The target is a RelE/ParE family toxin from a type II toxin-antitoxin system of Nitrososphaerota. Its site is mostly helical, with some strand and loop, and mixes nonpolar side chains with charged ones.

Target sequence: MNEVKGGLKFMRFFGSLQKSDRFYKEIDSIPETVRDNPQIGDRIQYERIPKCYIAVYGIPNLFRVELSRGWRLVYSLTGKQDQKTIYILEIFDHKDYERRFRY

Starting binder, a nanobody: QVQLQESGGGLVQAGGSLRLSCAASGTTDNFKVMGWYRQAPGKERELVASIIGLNWTDYADSVKGRFTISRDNAKNTVYLQMNSLKPEDTAVYYCAVAPKYEDILEGTNVYWGQGTQVTVSS

Structure prediction before any mutation:
């Protein structure tokens, strides 16, 4: 069974959301969504991965998923085909994502 | 203000199971992050499991696969299902709630229960 883990930055964000925010339920459902379909996101080409991710996290890959309200979530996959770990790293609004990824 | 009432501890044989409960009362905003800590004799208190929402859980490596944290938002109650218990799991277990995720991780700005003893005999 695949495993979903939240990185510190992501978990800080989610822990700060109000339960009444419609975005809260979308975020709370992410583990169920990606556990069964780990490759749902668009793969970011290695040369486009911000170097801080490689240096700090040591990740082999990066994927991006669009959420409601133009937000984006980035995650990495590791492990075996039937026992992958999906590591949810960060979540951004549209402006912050463009700043990080220079779109 | 937050009040925490723990229950479910006790004595159990190795390989057995226990379910801890912690009922929290107070403002719901103070219950965004819930978790369980434990402290064995002569050791520091350590985080065992944490939960945000219903589906974002995390566990100490030593309990992963054996323990399950869950919560009932309607009752402001957090649970710890402990299966395949080992003598090394013997400790006082503390319910913890905090307004922010990092508070649970660091054990700062946390509301603590009084603790419930879990003893696992070989």
């Amino acid at each position: 069974m695949n495993e979903v883990k939240g990185g510190l930055k992501f978990m800080r964000f989610f822990g700060s959301l109000q339960k009444s925010d419609r975005f809260y339920k979308e975020i709370d459902s992410i583990p169920e969504t990606v556990r069964d379909n780990p490759q749902i996101g668009d793969r970011i080409q290695y040369e486009r991965i911000p170097k801080c991710y490689i240096a700090v996290y040591g990740i082999p890959n990066l994927f991006r998923v669009e959420l409601s309200r133009g937000w984006r979530l980035v995650y990495s996959l590791t492990g075996k085909q039937d026992q992958k770990t999906i590591y949810i790293l960060e979540i951004f609004d549209h402006k912050d994502y463009e700043r990080r990824f220079r779109y | 203000q937050v009040q925490l009432q723990e229950s479910g501890g006790g004595l159990v044989q190795a390989g057995g199971s226990l379910r801890l409960s912690c009922a929290a009362s107070g403002t719901t905003d103070n219950f965004k992050v819930m978790g369980w800590y434990r402290q064995a004799p002569g050791k520091e208190r350590e985080l065992v499991a944490s939960i945000i929402g219903l589906n974002w859980t995390d566990y100490a490596d030593s309990v992963k696969g054996r323990f399950t944290i869950s919560r009932d938002n309607a009752k402001n109650t957090v649970y710890l299902q402990m299966n395949s218990l080992k003598p090394e799991d013997t400790a006082v277990y503390y319910c913890a709630v905090a307004p922010k995720y990092e508070d649970i991780l660091e054990g700062t700005n946390v509301y603590w229960g009084q603790g419930t003893q879990v003893t696992v005999s070989s």

Numbering runs sequentially along each chain, without an antibody scheme. All structures and binding effects here are computed, not measured at the bench.

The binder's CDR2 loop meets the target around M11, F14 and D28, CDR3 reaches L8, M11 and R12, and CDR1 lies near Q18 and K19. Each round modifies the current lead, initially the starting nanobody, and substitutions carry forward only when they improve on it.

Round 1 is I52T+N55M+W56I, all in CDR2. I52 rests on target M11, F14 and G15, N55 hydrogen-bonds to target D28, and W56 nestles among target residues including V4, F10, M11, F14, P31 and I88. Predicted affinity falls sharply. The model cannot place the variant reliably, so its contacts are unknown. Losing the broad tryptophan ring is a plausible cause, but the other substitutions may share the blame.

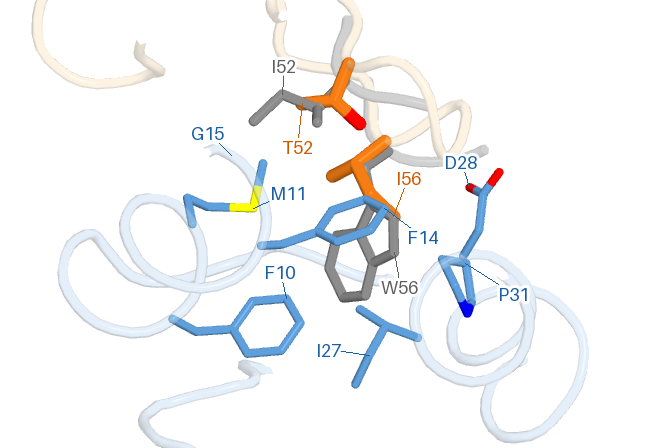
W56I and I52T overlaid on the earlier pose near target F10, M11, F14 and P31, with old side chains gray, new ones orange and target residues blue. These views use one predicted model apiece and draw its polar contacts as dashes; some don't hold up in repeat predictions, and the text doesn't count them.

Round 2 tests N55P alone. The binder's asparagine hydrogen-bonds to target D28 through both backbone and side chain, and leans against P31 and E32. The substitution is predicted to be very harmful, and no dependable pose emerges. Proline has neither a backbone NH nor a side-chain amide, so it probably breaks these bonds and may also distort the loop.

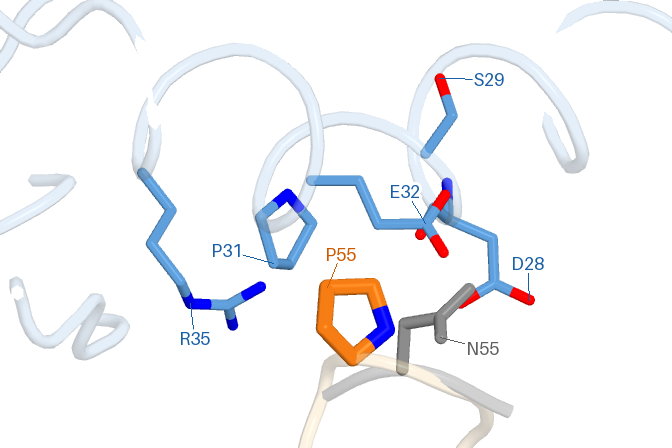
N55P overlaid on the earlier pose beside target D28, P31 and E32.

In round 3, F31W+Y101H changes a CDR1 residue that grazes target K19 and a CDR3 residue lying on target L8 and M11. By the model, this variant is far less likely to bind. Its placement is uncertain. The smaller, more polar histidine may cover that nonpolar patch poorly, or the tryptophan may crowd CDR1.

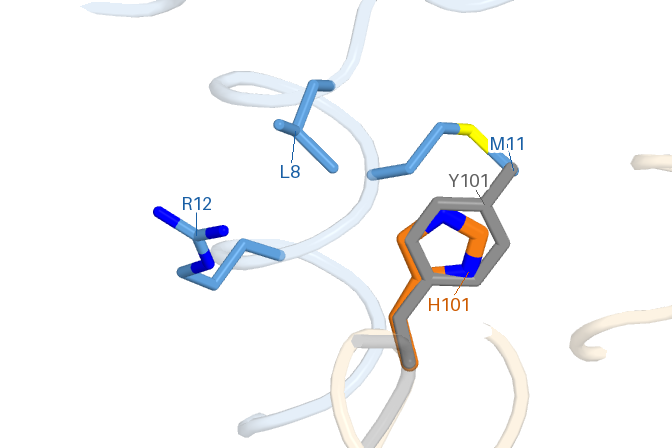
Y101H with target L8, M11 and R12.

Round 4 brings I52Y+L54R. I52 covers target M11, F14 and G15, while L54 bonds to target D28 through its own backbone. The pair is predicted to be harmless but no help, and is not kept. Both new residues preserve those contacts, which makes sense at 54 because the bond needs no particular side chain. Elsewhere, binder K32 gains a hydrogen bond to the backbone of target G15 and binder G53 loses one to target Y24, perhaps an even trade.

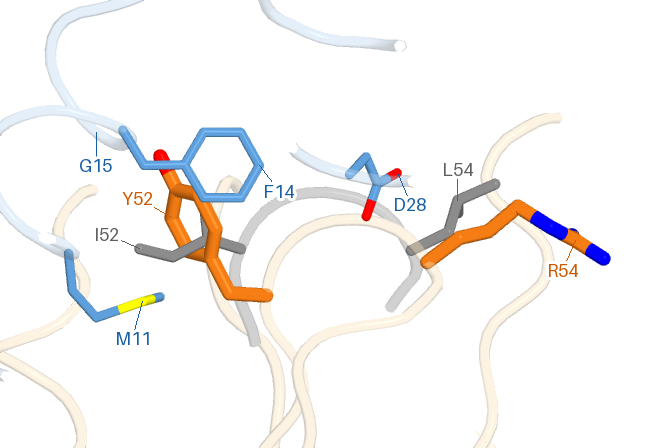
I52Y and L54R with target M11, F14, G15 and D28.

Round 5, L54R+W56K, again alters the backbone partner of target D28, along with the tryptophan that fills the nonpolar pocket and hydrogen-bonds to the backbone of target I27. Predicted affinity drops steeply, leaving no trustworthy pose. Since L54R is tolerated in round 4, suspicion falls on W56K, which would bury a charge among greasy side chains.

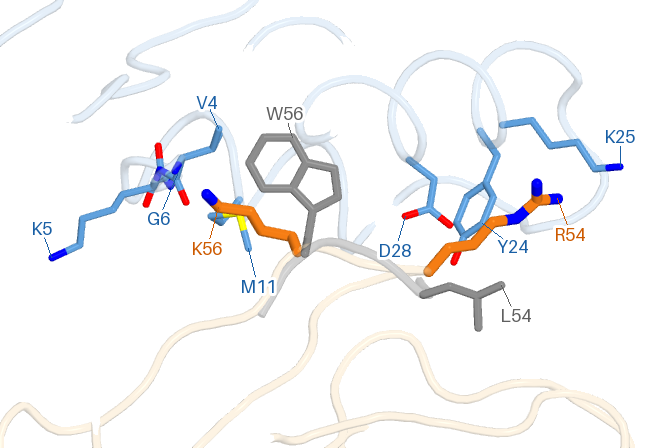
W56K and L54R overlaid on the earlier pose near target V4, M11, Y24 and D28.

Round 6 combines D29S+I52H+Y101L. D29 in CDR1 only brushes target Q18, whereas I52 and Y101 both press on the helix bearing target M11. The set is predicted to be strongly harmful. No clear pose is available to explain why, though a polar histidine against target M11 and F14, or the missing ring at binder position 101, could contribute.

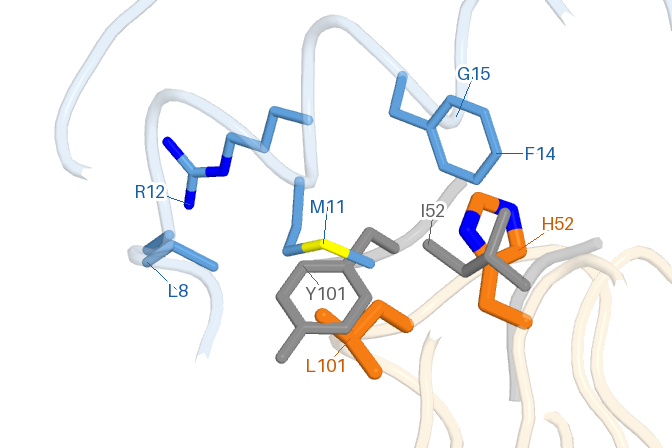
I52H and Y101L with target L8, M11, R12 and F14.

Round 7 shortens two side chains with L54V+E102D. L54 makes its backbone bond to target D28, and E102 in CDR3 forms a salt bridge with target R12. Predicted affinity rises, and this variant becomes the current lead. V54 and D102 keep the same partners, while framework K64 loses its salt bridge to target E3. The shorter aspartate might hold R12 with less loss of freedom, but the contacts do not explain the gain or assign it to either substitution.

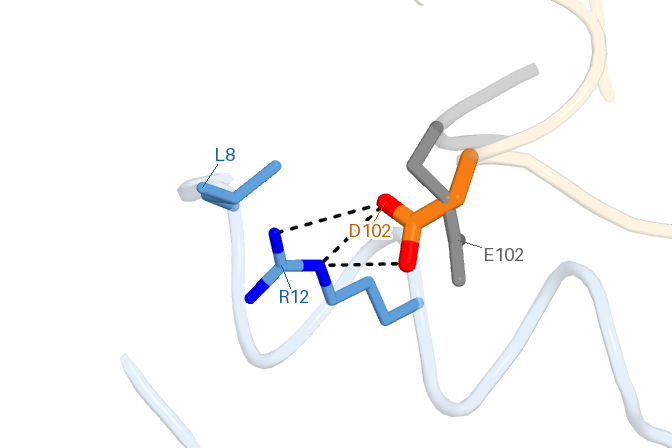
E102D with target L8 and R12.

Round 8 applies K32H+I52F+P99A. K32 lies against target Q18, I52 against target M11, F14 and G15, and P99 in CDR3 just reaches G15. Binding is much less likely, by the model. H32 bonds to the backbone of target L17 and touches K19 and Y24, F52 keeps the old partners, and A99 has no lasting contact. Binder K64 regains its salt bridge, but G53 loses its bond to target Y24, suggesting an unfavorable shift of the loops.

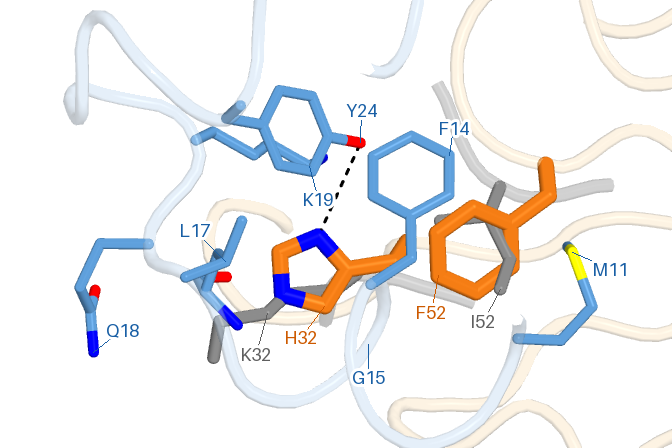
K32H and I52F with target M11, F14, L17, K19 and Y24.

Round 9 is V54P+N55Y+Y101L. V54 and N55 both hydrogen-bond to target D28, and Y101 now touches target L8, M11 and R12. A large fall in predicted affinity follows, with no settled pose. Proline at 54 removes a backbone NH that probably serves D28, although the other two substitutions could also be costly.

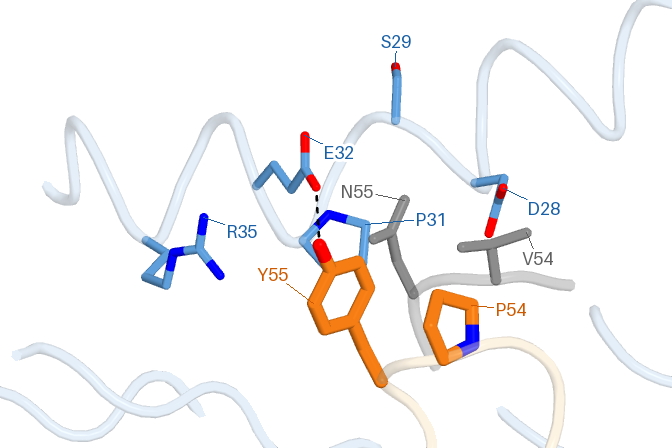
N55Y and V54P with target D28, P31 and E32.

Round 10 makes the single substitution I52M, at the residue facing target M11, F14 and G15. It is predicted to be helpful and joins L54V+E102D in the current lead. M52 touches the same target residues. Binder K32 trades its contact with target Q18 for hydrogen bonds to the backbone of G15 and L17, and binder K64 again pairs with target E3. Flexible, unbranched methionine may fit the helix more closely and let its neighbors settle.

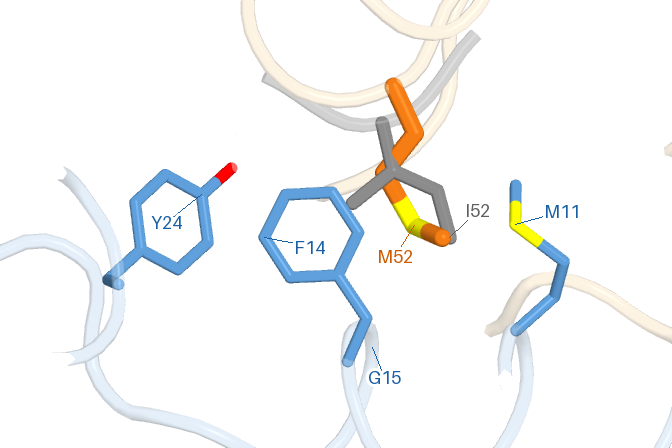
I52M with target M11, F14, G15 and Y24.

Round 11 alters charge through N55R+D102N. The N55 side chain bonds to the backbone of target D28, and D102 pairs with target R12. The model makes this variant far less likely to bind. R55 forms salt bridges with target D28 and E32 but gives up the bond to the D28 backbone, and N102 only skims target L8 and R12. The new ion pairs apparently cannot repay what is lost at the two positions.

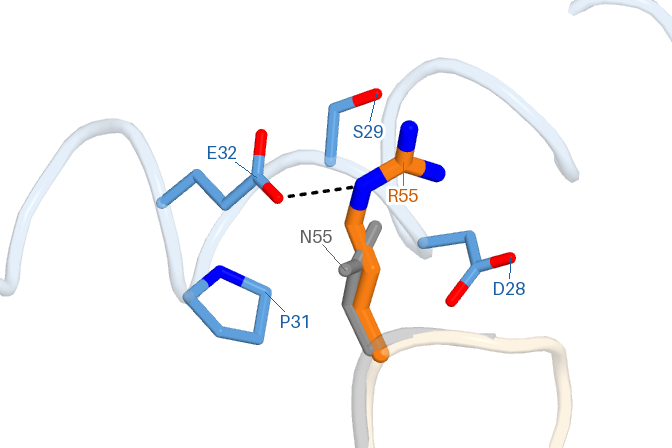
N55R with target D28, S29, P31 and E32.

In round 12 the substitutions are D29W+W56Y+Y101M. D29 lightly touches target K19, W56 occupies the nonpolar pocket, and Y101 covers target L8 and M11. Together they are predicted to be very harmful. The binder has no convincing placement. Tyrosine may fill the pocket less well than tryptophan while burying a hydroxyl, but its effect is not isolated.

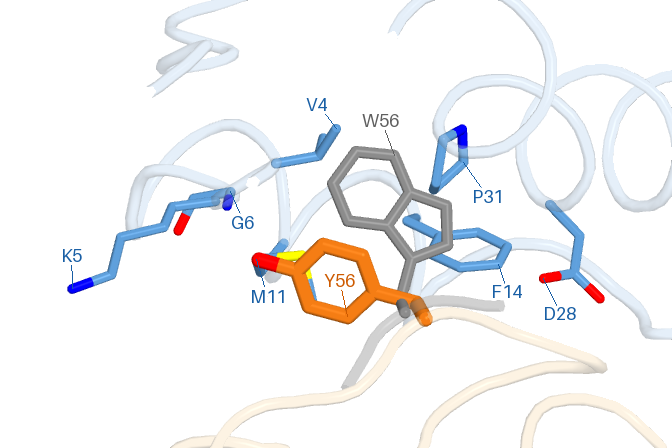
W56Y overlaid on the earlier pose near target V4, M11, F14 and P31.

Round 13 tries D29A+M52I+D58N. D29 sits at the fringe by target K19, M52 rests on target M11, F14 and G15, and D58 in CDR2 has no persistent partner. Predicted affinity falls a long way. A29 makes no stable contact, N58 grazes target G6, and I52 keeps methionine's partners, but binder K32 loses its bond to target G15. Given round 10, undoing the methionine is the likeliest cause.

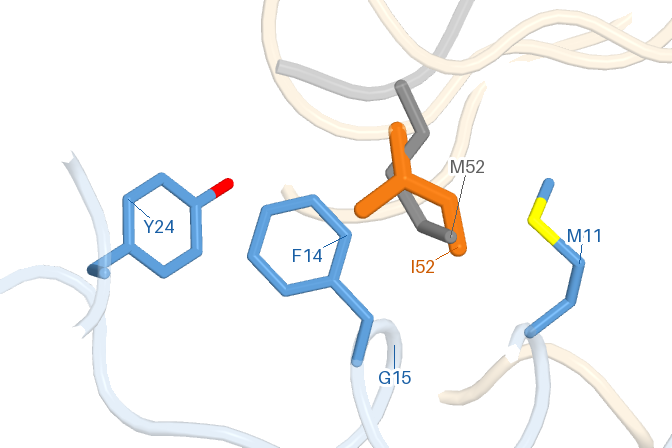
M52I with target M11, F14, G15 and Y24.

Round 14, D29A+V54L+D58N, replaces the same two peripheral aspartates and restores leucine where the binder's backbone meets target D28. Predicted affinity holds about level, so the current lead stays. L54 keeps the backbone bond, A29 has no regular partner, and N58 brushes target K5. The aspartates seem dispensable, which further implicates M52I in round 13.

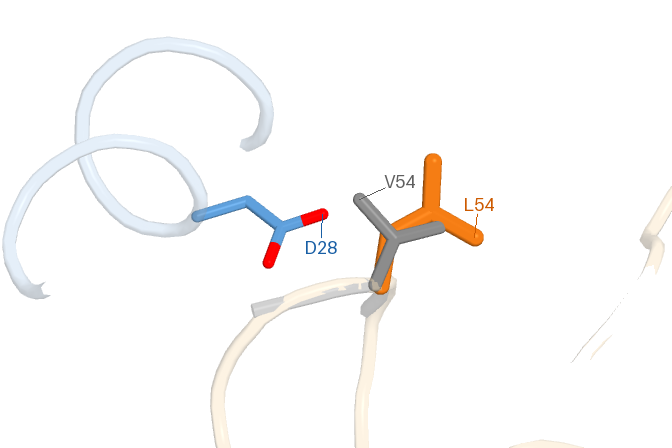
V54L with target D28.

Round 15 introduces F31I+K32T+V54L. F31 now has a backbone bond to target K19, K32 touches that lysine and bonds to the backbone of target G15 and L17, and V54 bonds to target D28. This variant is more likely to bind, by the model, and takes over as the current lead. I31 and L54 retain their backbone bonds, while T32 sits against target G15 without lysine's hydrogen bonds. Smaller CDR1 side chains may fit more comfortably, but no single substitution can be credited.

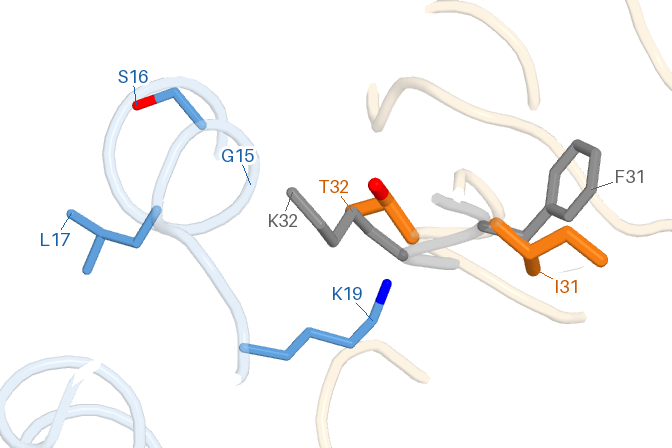
K32T and F31I with target G15, S16, L17 and K19.

Round 16 examines W56F+Y101P. W56 fills the pocket and bonds to the backbone of target I27, and Y101 lies on target L8 and M11. The pair is predicted to be severely harmful. F56 stays in the pocket but loses that bond and no longer reaches target V4, G6 or I30, as might be expected of a smaller ring without an NH. P101 touches target L8, M11 and R12, while binder D102 no longer lies snugly against R12, so both loops may pay a price.

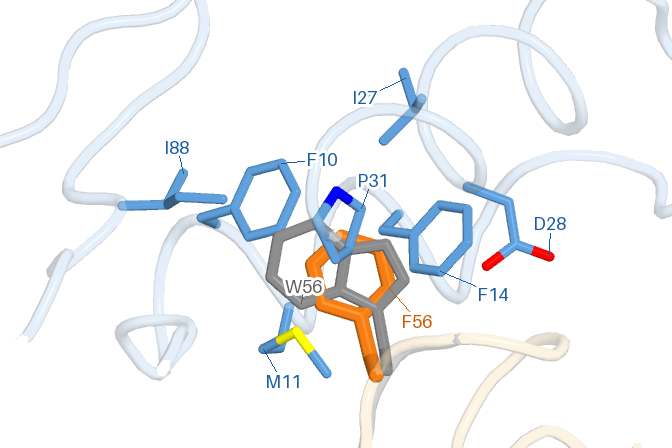
W56F with target F10, M11, F14, I27, P31 and I88.

Round 17 is I31E+N55Y. I31 bonds through its backbone to target K19, and N55 holds target D28 by both backbone and side chain. There is a steep fall in predicted affinity. Both new residues keep their own backbone bonds, but Y55 lacks asparagine's bond to the D28 backbone. CDR1 also shifts: T28 and D29 gain hydrogen bonds to target K19 and S20, respectively, while T32 leaves target G15. The missing amide bond echoes round 11 and may matter, though I31E could contribute.

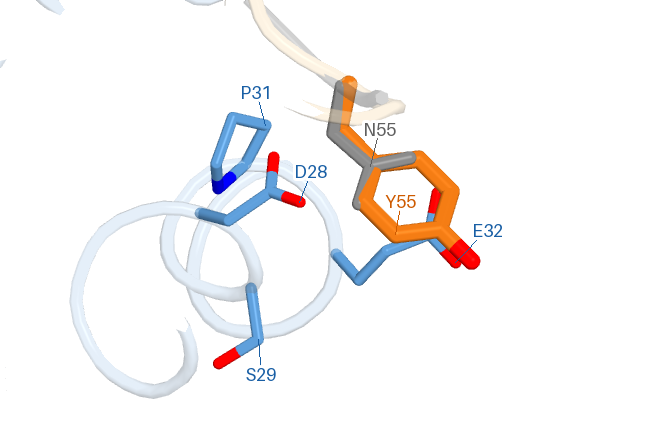
N55Y with target D28, S29, P31 and E32.

The best design overall comes from round 15. It differs from the start by F31I+K32T+I52M+E102D, with position 54 back to leucine. Its predicted affinity is far higher than the starting nanobody's, and its interface is modelled with confidence.

Final sequence: QVQLQESGGGLVQAGGSLRLSCAASGTTDNITVMGWYRQAPGKERELVASIMGLNWTDYADSVKGRFTISRDNAKNTVYLQMNSLKPEDTAVYYCAVAPKYDDILEGTNVYWGQGTQVTVSS

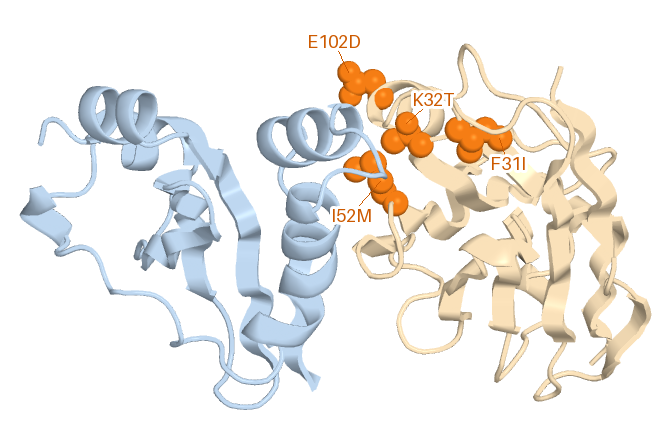
The whole final complex, with the target pale blue, the binder pale orange and side chains that differ from the start as orange spheres.

The predictions favor a binder anchored by CDR2. Position 56 suits tryptophan, which spans the pocket around target F10, M11, F14 and I88 while bonding to the I27 backbone. Position 55 suits asparagine, whose amide reaches the backbone of target D28. Every variant that replaces either fares far worse in the model, though only N55P is tested alone. At 52, methionine is favored over isoleucine against target M11, F14 and G15. Binder positions 53 and 54 work through their backbones, and 54 accepts leucine, valine or arginine.

Around this core, the predictions favor keeping tyrosine at 101 over target L8 and M11, and an acidic residue at 102 opposite target R12. In CDR1 they favor isoleucine at 31 with threonine at 32, though these preferences all rest on combined substitutions. They argue against proline where the binder's backbone meets target D28, a smaller or charged residue at 56, and trading asparagine's hydrogen bond at 55 for extra bulk or new salt bridges.